# Refining a Minibinder Against TsaE, One Variant at a Time

The target is the tRNA threonylcarbamoyladenosine biosynthesis protein TsaE from Pseudomonadota, a protein that helps make a modified base in tRNA. The sequence used here may be a single domain of it.

Target sequence: MSQSTATRLTVSSPEAMRELGRQLGRVLLASDERAQCVALEGDLGAGKTTLVAGVLSAAGVEGPIRSPTYTLVEPYSVATHSIYHLDLYRLADPDELEPLGVRDLLVPGAILLIEWPSRAGTRLPPVDLRVEIAYLEPATAGREVSLSAGTPRGVDILAEMLR

The binder is a 69-residue minibinder.

Starting binder sequence: SAEEAQLRNARRMARRIFRIYKRYFRGDDDDDDADEAFDELLSKLDVDEIMGLMRVLFPLIYFGRRLRQ

In silico complex, binder last:
Amino acid sequence: MSQSTATRLTVSSPEAMRELGRQLGRVLLASDERAQCVALEGDLGAGKTTLVAGVLSAAGVEGPIRSPTYTLVEPYSVATHSIYHLDLYRLADPDELEPLGVRDLLVPGAILLIEWPSRAGTRLPPVDLRVEIAYLEPATAGREVSLSAGTPRGVDILAEMLR
Amino acid sequence: SAEEAQLRNARRMARRIFRIYKRYFRGDDDDDDADEAFDELLSKLDVDEIMGLMRVLFPLIYFGRRLRQ
């Protein structure tokens, strides 16, 4: 149980999704020893950007959060953390990721929140936590959110979130 | 102070992104004169202006590559 690498949650509202994001944000912000990478999966409108807004809210960033679909990367400077919100939907091919320098952003205190990570193929940096958001039936019933750890840091993040 | 720490962090982030720009857009990531000029620019900007600069640098790198293709 303390070594769970995956869990599933039902999230019944946008407000609950934002609160899940705040919970994740508090865990991510509690560590600055290494870069942390979170991949966000889900169809358009599933809740990826709402979750990101929650993470940013935990960091003290308020106001409307838009996914950087056309600009690819939106940076946030928060105390000693560097938060990068990425949207790879418009990435033409995975090789375009390297010139954007995503790997150079992975320094201590960095937090990457990556929407549409499959567009990066094998060029994606190692993902500590993968968040998959799926519609329930009917969609007004909410979302199923699957959290899975991909690294030892991801296991720690998941354990902290489940306490 | 917390404000000074935030300014230092924003400058550090901007320098990192500028290094990426030099390497991929200009091809000269060891140009010390460019680094000094960029640091001089950063010394004149507040946190909000630095964040705005960073928001411009990413699309500049990306659009430059896309237009060449």

Every structure and every outcome below is computed, not measured, and whether any of these designs really binds is unknown.

The starting design lays two of its helices, helix 1 and helix 3, against the target. At one end, binder N9 hydrogen-bonds to target S77 and to the backbone of A79 and H81, while binder M13 packs on target Y76, S77, S82 and Y84. Farther along helix 1, binder R16 packs on target V107, R23 forms a salt bridge with D104, and Y24 packs on E98 and P99.

On helix 3, binder M51, M54 and R55 cover target P75, and R55 also pairs with the acidic E74. Binder F58 sits among target V73, P75, Y84 and L105. Binder Y62 packs on L72, E96 and L100 and hydrogen-bonds to E96, with R65 beside it on E96 and P99.

Each variant is compared with the running best, which at first is this design. A variant that comes out ahead takes its place, and its changes are carried forward.

## 1. R16L/F58P

This variant changes R16 on helix 1 and F58 on helix 3. It is predicted to be strongly deleterious, so the starting design remains the running best. Binder R16 packs on target V107; L16 leans instead on V73, L100 and L105. F58 fills a pocket of V73, P75, Y84 and L105, whereas P58 makes only slight contact with T71. A likely reason is that proline is smaller than phenylalanine and fits poorly within a helix, though the pair cannot be separated.

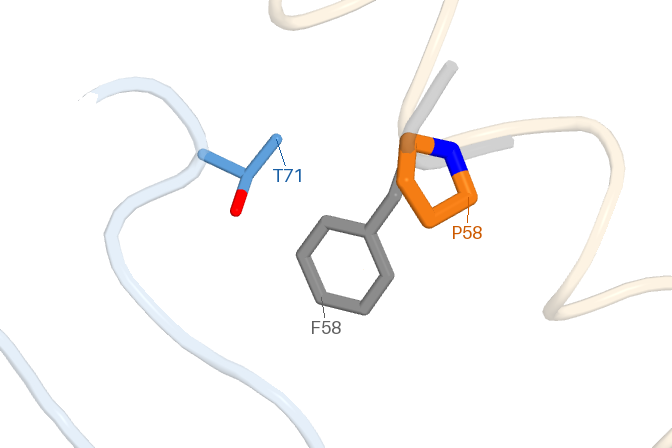
Binder change F58P near target T71, with the old side chain in gray, the new one in orange and the target residue in blue; the old binder is laid onto the new pose. In every panel, a dashed line is a polar contact in that particular model; some don't hold up in repeat predictions, and the text doesn't count them.

## 2. M13V/R55M

Here M13 on helix 1 becomes valine and R55 on helix 3 becomes methionine. The variant comes out far behind in the prediction, and the running best stands. M13 starts out packed on target Y76, S77, S82 and Y84, and R55 on E74 and P75, with a salt bridge to E74. The model does not settle on a trustworthy placement for the variant, so its new contacts cannot be read. Methionine's lack of charge may matter, since it cannot pair with E74.

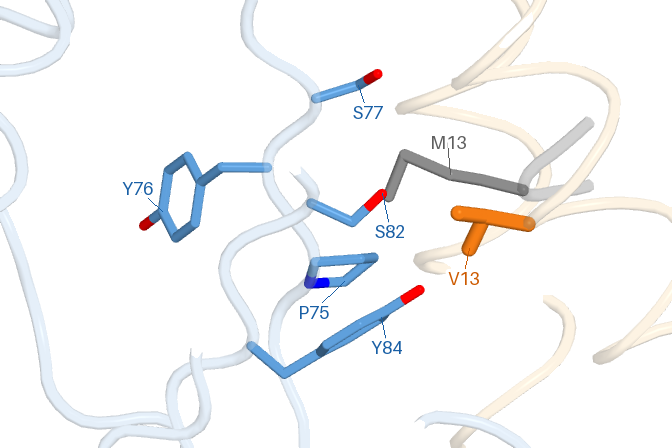
Binder change M13V near target P75, Y76, S77, S82 and Y84.

## 3. N9A/Y24I

Both changes are on helix 1, N9 to alanine and Y24 to isoleucine. The variant is predicted to be deleterious, and the running best is kept. Binder N9 gives up its hydrogen bonds to target S77 and to the backbone of A79 and H81; A9 packs on V107 instead. Y24 loses its packing on E98 and P99, and I24 finds no lasting contact. Elsewhere M13 and F58 lose some packing, while F63 gains contact with Y70. Alanine has no polar side-chain group to replace asparagine's bonds, which probably contributes.

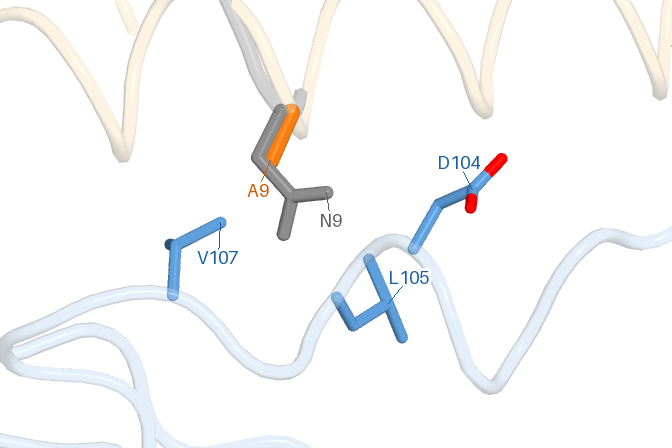
Binder change N9A near target D104, L105 and V107, with the old binder laid onto the new pose.

## 4. Y24F/M54R

This variant turns Y24 on helix 1 into phenylalanine and M54 on helix 3 into arginine. It is expected to hurt badly, and the running best does not move. Binder Y24 packs on target E98 and P99, and M54 packs on P75. No reliable placement emerges for the variant, so the contacts do not show which change matters. One inference is that a charged arginine suits the nonpolar surface of P75 less well than methionine does.

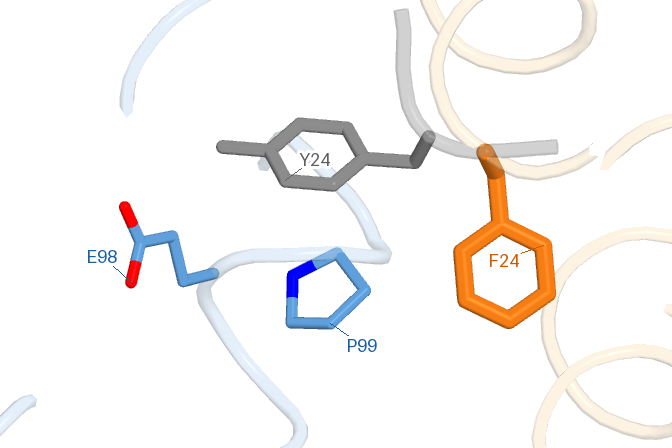
Binder change Y24F near target E98 and P99.

## 5. M51L/P59M

Two positions on helix 3 change, M51 to leucine and P59 to methionine. The variant is predicted to be beneficial and becomes the running best, carrying L51 and M59 forward. Binder L51 keeps its packing on target P75 and Y76 but leaves S77, and M59 stays on T71 as P59 did. Elsewhere, the backbones of binder Q6 and A10 gain hydrogen bonds to S77, and I61 reaches L100, while Y24 leaves E98. Freeing the helix of a proline may help, but the two changes are not tested apart.

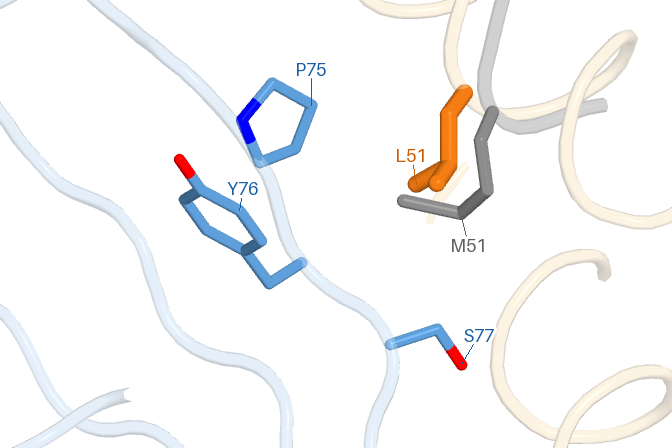
Binder change M51L near target P75, Y76 and S77.

## 6. A10S/R16W

Both changes fall on helix 1: A10 becomes serine and R16 becomes tryptophan. The variant comes out far behind in the prediction, leaving the running best in place. The backbone hydrogen bond from binder position 10 to target S77 survives. R16 packs on V107, but W16 packs on D104, and N9 loses its hydrogen bond to S77. Several small contacts appear in return, from binder A5, Q6 and F58. Tryptophan is bulky and uncharged, so it may be a poor stand-in for arginine here.

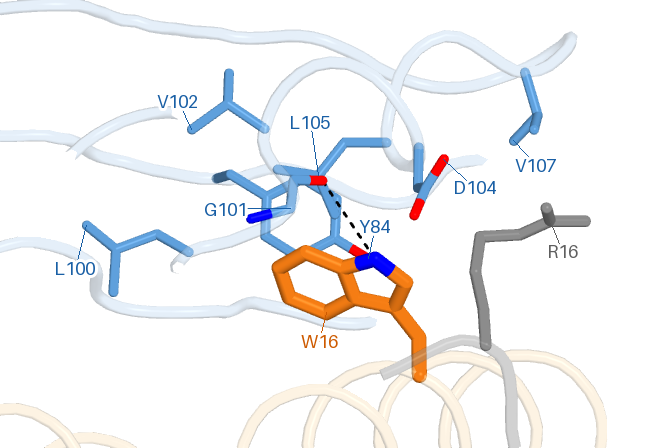
Binder change R16W near target Y84, L100, G101, V102, D104, L105 and V107.

## 7. M13A/F58L

M13 on helix 1 becomes alanine and F58 on helix 3 becomes leucine. The variant is predicted to be very harmful, and the running best is retained. Binder M13 covers target Y76, S77, S82 and Y84, while A13 only grazes S82 and Y84. L58 holds V73 and gains P75 but gives up Y84 and L105. The backbone bond from Q6 to S77 also goes. Both new side chains are smaller, which probably leaves the surface less well covered.

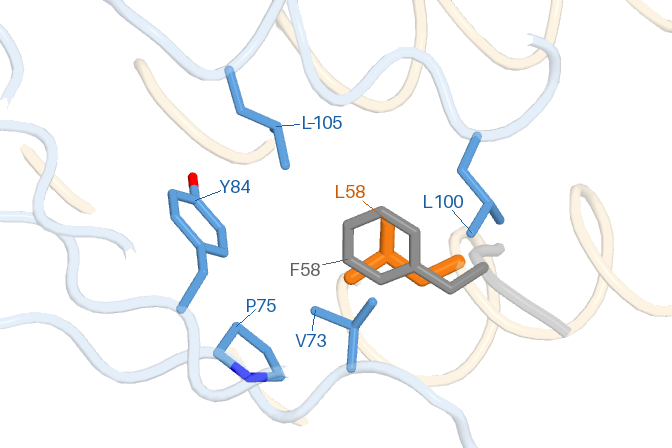
Binder change F58L near target V73, P75, Y84, L100 and L105.

## 8. N9R/R23H

Two helix 1 positions change, N9 to arginine and R23 to histidine. The variant is predicted to be strongly deleterious, so nothing is carried forward. Binder R9 actually makes more contacts than N9, packing on target T80, H81 and S82 and hydrogen-bonding to S82 and to the backbone of V78, A79 and T80. It loses N9's bond to S77, however. R23's salt bridge with D104 disappears, and H23 has no lasting contact. Losing that charge pairing may outweigh the gains, but the contacts do not settle it.

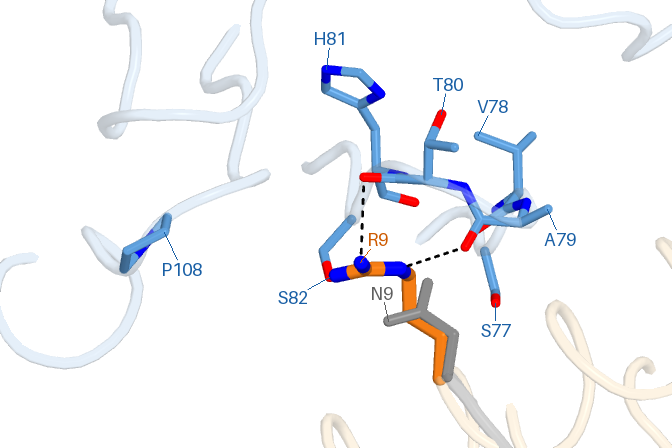
Binder change N9R near target S77, V78, A79, T80, H81, S82 and P108.

## 9. Y62F/R65F

Here two helix 3 residues, Y62 and R65, both become phenylalanine. The variant is predicted to be neutral, and the running best stays as it is. Binder F62 keeps its packing on target L72 and E96 but loses L100 and the hydrogen bond to E96, since phenylalanine has no hydroxyl. F65 holds P99 and adds packing on D95 and E96. One change may offset the other, though this pair cannot prove it.

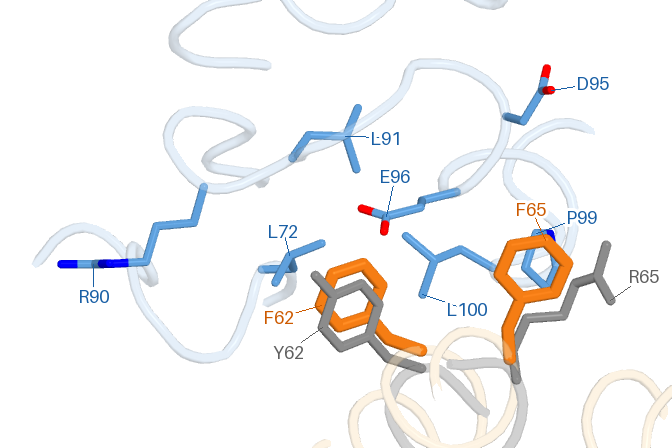
Binder changes Y62F and R65F near target L72, R90, L91, D95, E96, P99 and L100.

## 10. R16D/R23W

On helix 1, R16 becomes aspartate and R23 becomes tryptophan. The variant is expected to hurt badly, and the running best holds. Binder R16 packs on target V107 and R23 pairs with D104, but the variant has no dependable modelled placement to compare. The likely problem is charge: two positive side chains vanish near the acidic D104, and one is replaced by a negative one.

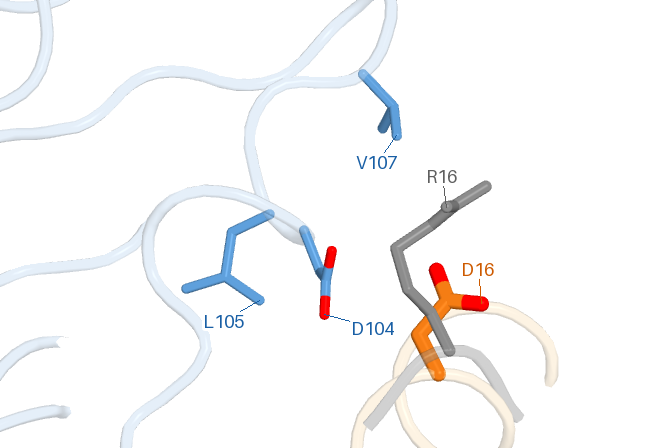
Binder change R16D near target D104, L105 and V107.

## 11. M13K/I61V

M13 on helix 1 becomes lysine and I61 on helix 3 becomes valine. The variant comes out far behind in the prediction, and the running best is unchanged. Binder M13 packs on target Y76, S77, S82 and Y84, and I61 on P99 and L100. Once more the variant's pose is too uncertain to read. Lysine's charge probably suits M13's packing role poorly, whereas valine is only slightly smaller than isoleucine.

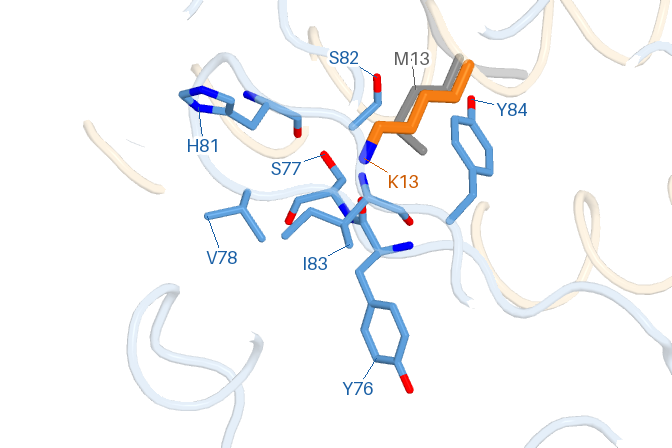
Binder change M13K near target Y76, S77, V78, H81, S82, I83 and Y84, with the variant laid onto the earlier design's pose.

## 12. R55M/R65H

Two arginines on helix 3 change, R55 to methionine and R65 to histidine. The variant is predicted to be strongly harmful, so the running best persists. Binder R55 packs on target E74 and P75 and forms a salt bridge with E74, while R65 packs on P99. The variant yields no pose worth trusting. As methionine is uncharged, the pairing with E74 cannot survive, which may explain part of the loss.

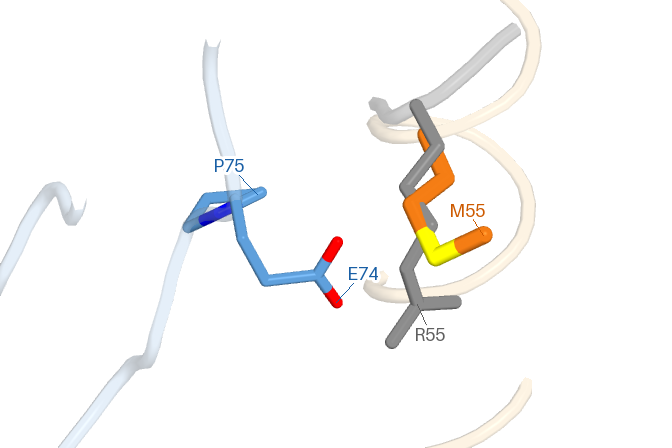
Binder change R55M near target E74 and P75.

## 13. R23Q/R66K

R23 on helix 1 becomes glutamine and R66 on helix 3 becomes lysine. The variant is predicted to be deleterious, and the running best stays. Binder R23 forms a salt bridge with target D104, which Q23 scarcely reaches. K66 keeps R66's salt bridge with E96 but not its packing there. Because lysine preserves the positive charge and glutamine does not, the loss at D104 is the likelier cause, though still an inference.

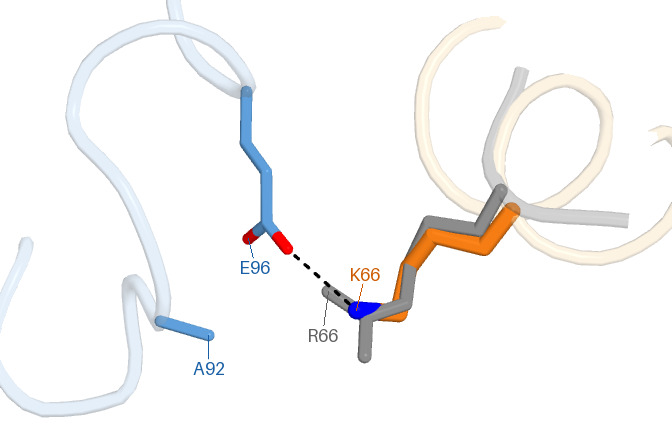
Binder change R66K near target A92 and E96.

## 14. I17L/R65A

I17 on helix 1 becomes leucine and R65 on helix 3 becomes alanine. The variant comes out ahead in the prediction and is the new running best, with L17 and A65 carried forward alongside L51 and M59. Binder I17 has only a light touch on target Y84 and L105, and L17 has no lasting contact. A65 still packs on P99, as R65 did, and I20 gains packing on L105. These small shifts do not fully explain the gain, nor do they show which change brings it.

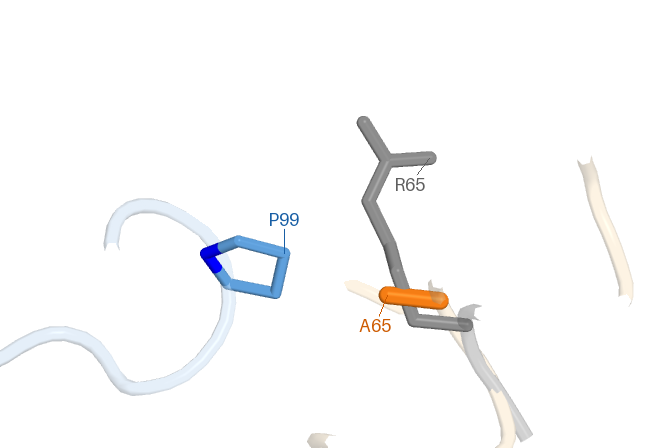
Binder change R65A near target P99.

## 15. L51I/Y62P

On helix 3, L51 becomes isoleucine and Y62 becomes proline. The variant is predicted to be strongly deleterious, so the running best remains. Binder I51 keeps target P75 but loses Y76. Y62 packs on L72, L91 and E96 and hydrogen-bonds to E96; P62 trades all of this for L100. Binder I20, R55 and I61 each lose a contact as well. Proline lacks tyrosine's aromatic ring and hydroxyl and sits awkwardly in a helix, a probable cause of much of the damage.

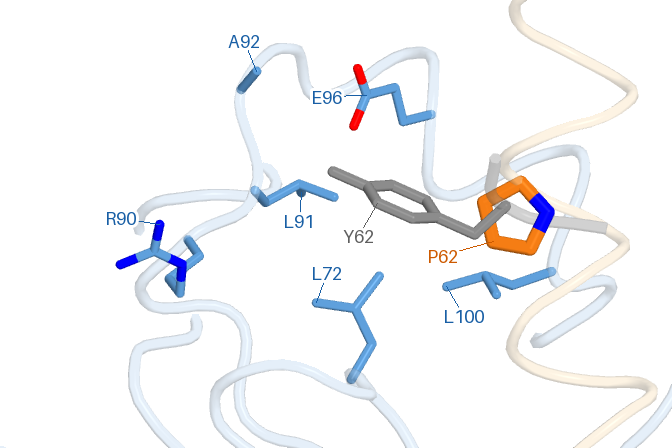
Binder change Y62P near target L72, R90, L91, A92, E96 and L100.

## 16. M13L/L51F

M13 on helix 1 becomes leucine and L51 on helix 3 becomes phenylalanine. The variant is expected to hurt badly, and the running best is kept. Binder M13 packs on target Y76, S77, S82 and Y84, next to L51 on P75 and Y76. The modelled complex is not reliable enough to give new contacts. Phenylalanine's larger ring may crowd this shared patch, but the contacts cannot confirm that.

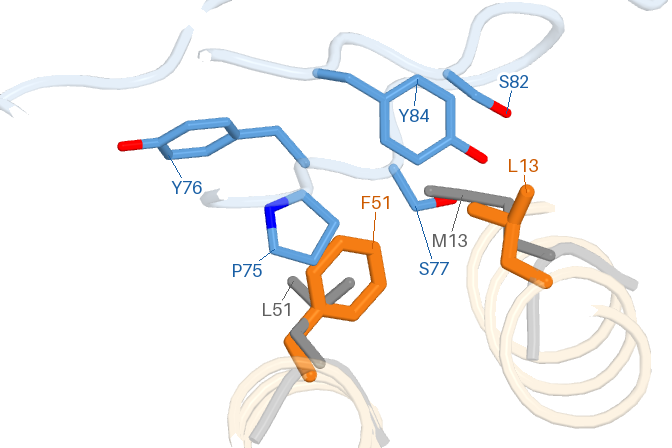
Binder changes M13L and L51F near target P75, Y76, S77, S82 and Y84.

## 17. F25V/F58W

F25 on helix 1 becomes valine and F58 on helix 3 becomes tryptophan. The variant is predicted to be harmful, and the running best stands. Position 25 has no lasting target contact before or after. Binder W58 keeps target V73, Y84 and L105 and adds P75, L100 and a hydrogen bond to the backbone of L100. Yet N9 loses its bond to the backbone of A79, I20 leaves L105, and L51 leaves Y76. The larger tryptophan may push its neighbors out of place.

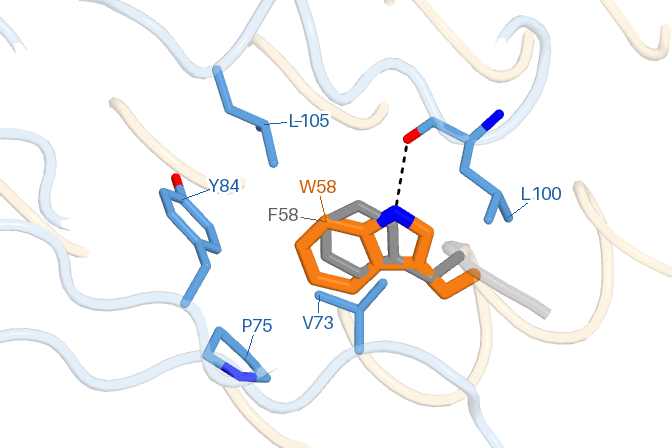
Binder change F58W near target V73, P75, Y84, L100 and L105.

## The final design

The overall best is the variant from section 14. It differs from the starting design by I17L, M51L, P59M and R65A, and is predicted to be far better than that design.

Final binder sequence: SAEEAQLRNARRMARRLFRIYKRYFRGDDDDDDADEAFDELLSKLDVDEILGLMRVLFMLIYFGARLRQ

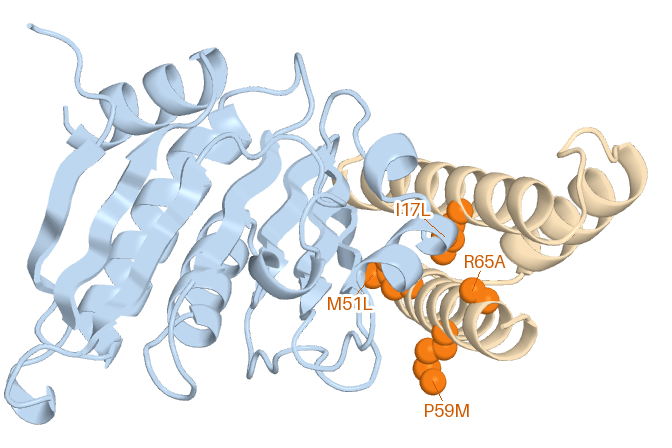
The whole final complex, with the target in pale blue, the binder in pale orange and the side chains that differ from the start as orange spheres.

## What this target wants from a binder

The predictions favor a binder that matches the target's acidic residues with positive charge. Binder R23 faces D104, R55 faces E74 and R66 faces E96, and every variant that removes the charge at 23 or 55 comes out behind. Lysine at 66 keeps its salt bridge, but its own effect is untested. R16 also seems best left as arginine, since leucine, tryptophan and aspartate all appear in losing variants.

Between these charges, the predictions favor well-fitted nonpolar side chains. M13 covers Y76, S77, S82 and Y84, and valine, alanine, lysine and leucine all accompany losses there. F58 suits the pocket around V73, Y84 and L105 better than proline, leucine or tryptophan appears to. Leucine at 51 is part of a winning pair, while isoleucine and phenylalanine there sit in losing ones.

At the S77 end, a modest polar side chain such as N9 looks preferable to alanine or a long arginine. Position 62 tolerates phenylalanine when R65F comes with it, but proline there belongs to a losing pair. Position 65 is more forgiving: alanine appears in a winning pair and phenylalanine in a neutral one, though histidine appears in a losing one.

What to avoid, then, is stripping charge opposite D104 and E74, resizing the side chains at 13 and 58, and placing proline at 58 or 62. Since every variant pairs two changes, these remain leanings of the predictions, and single changes would test them best.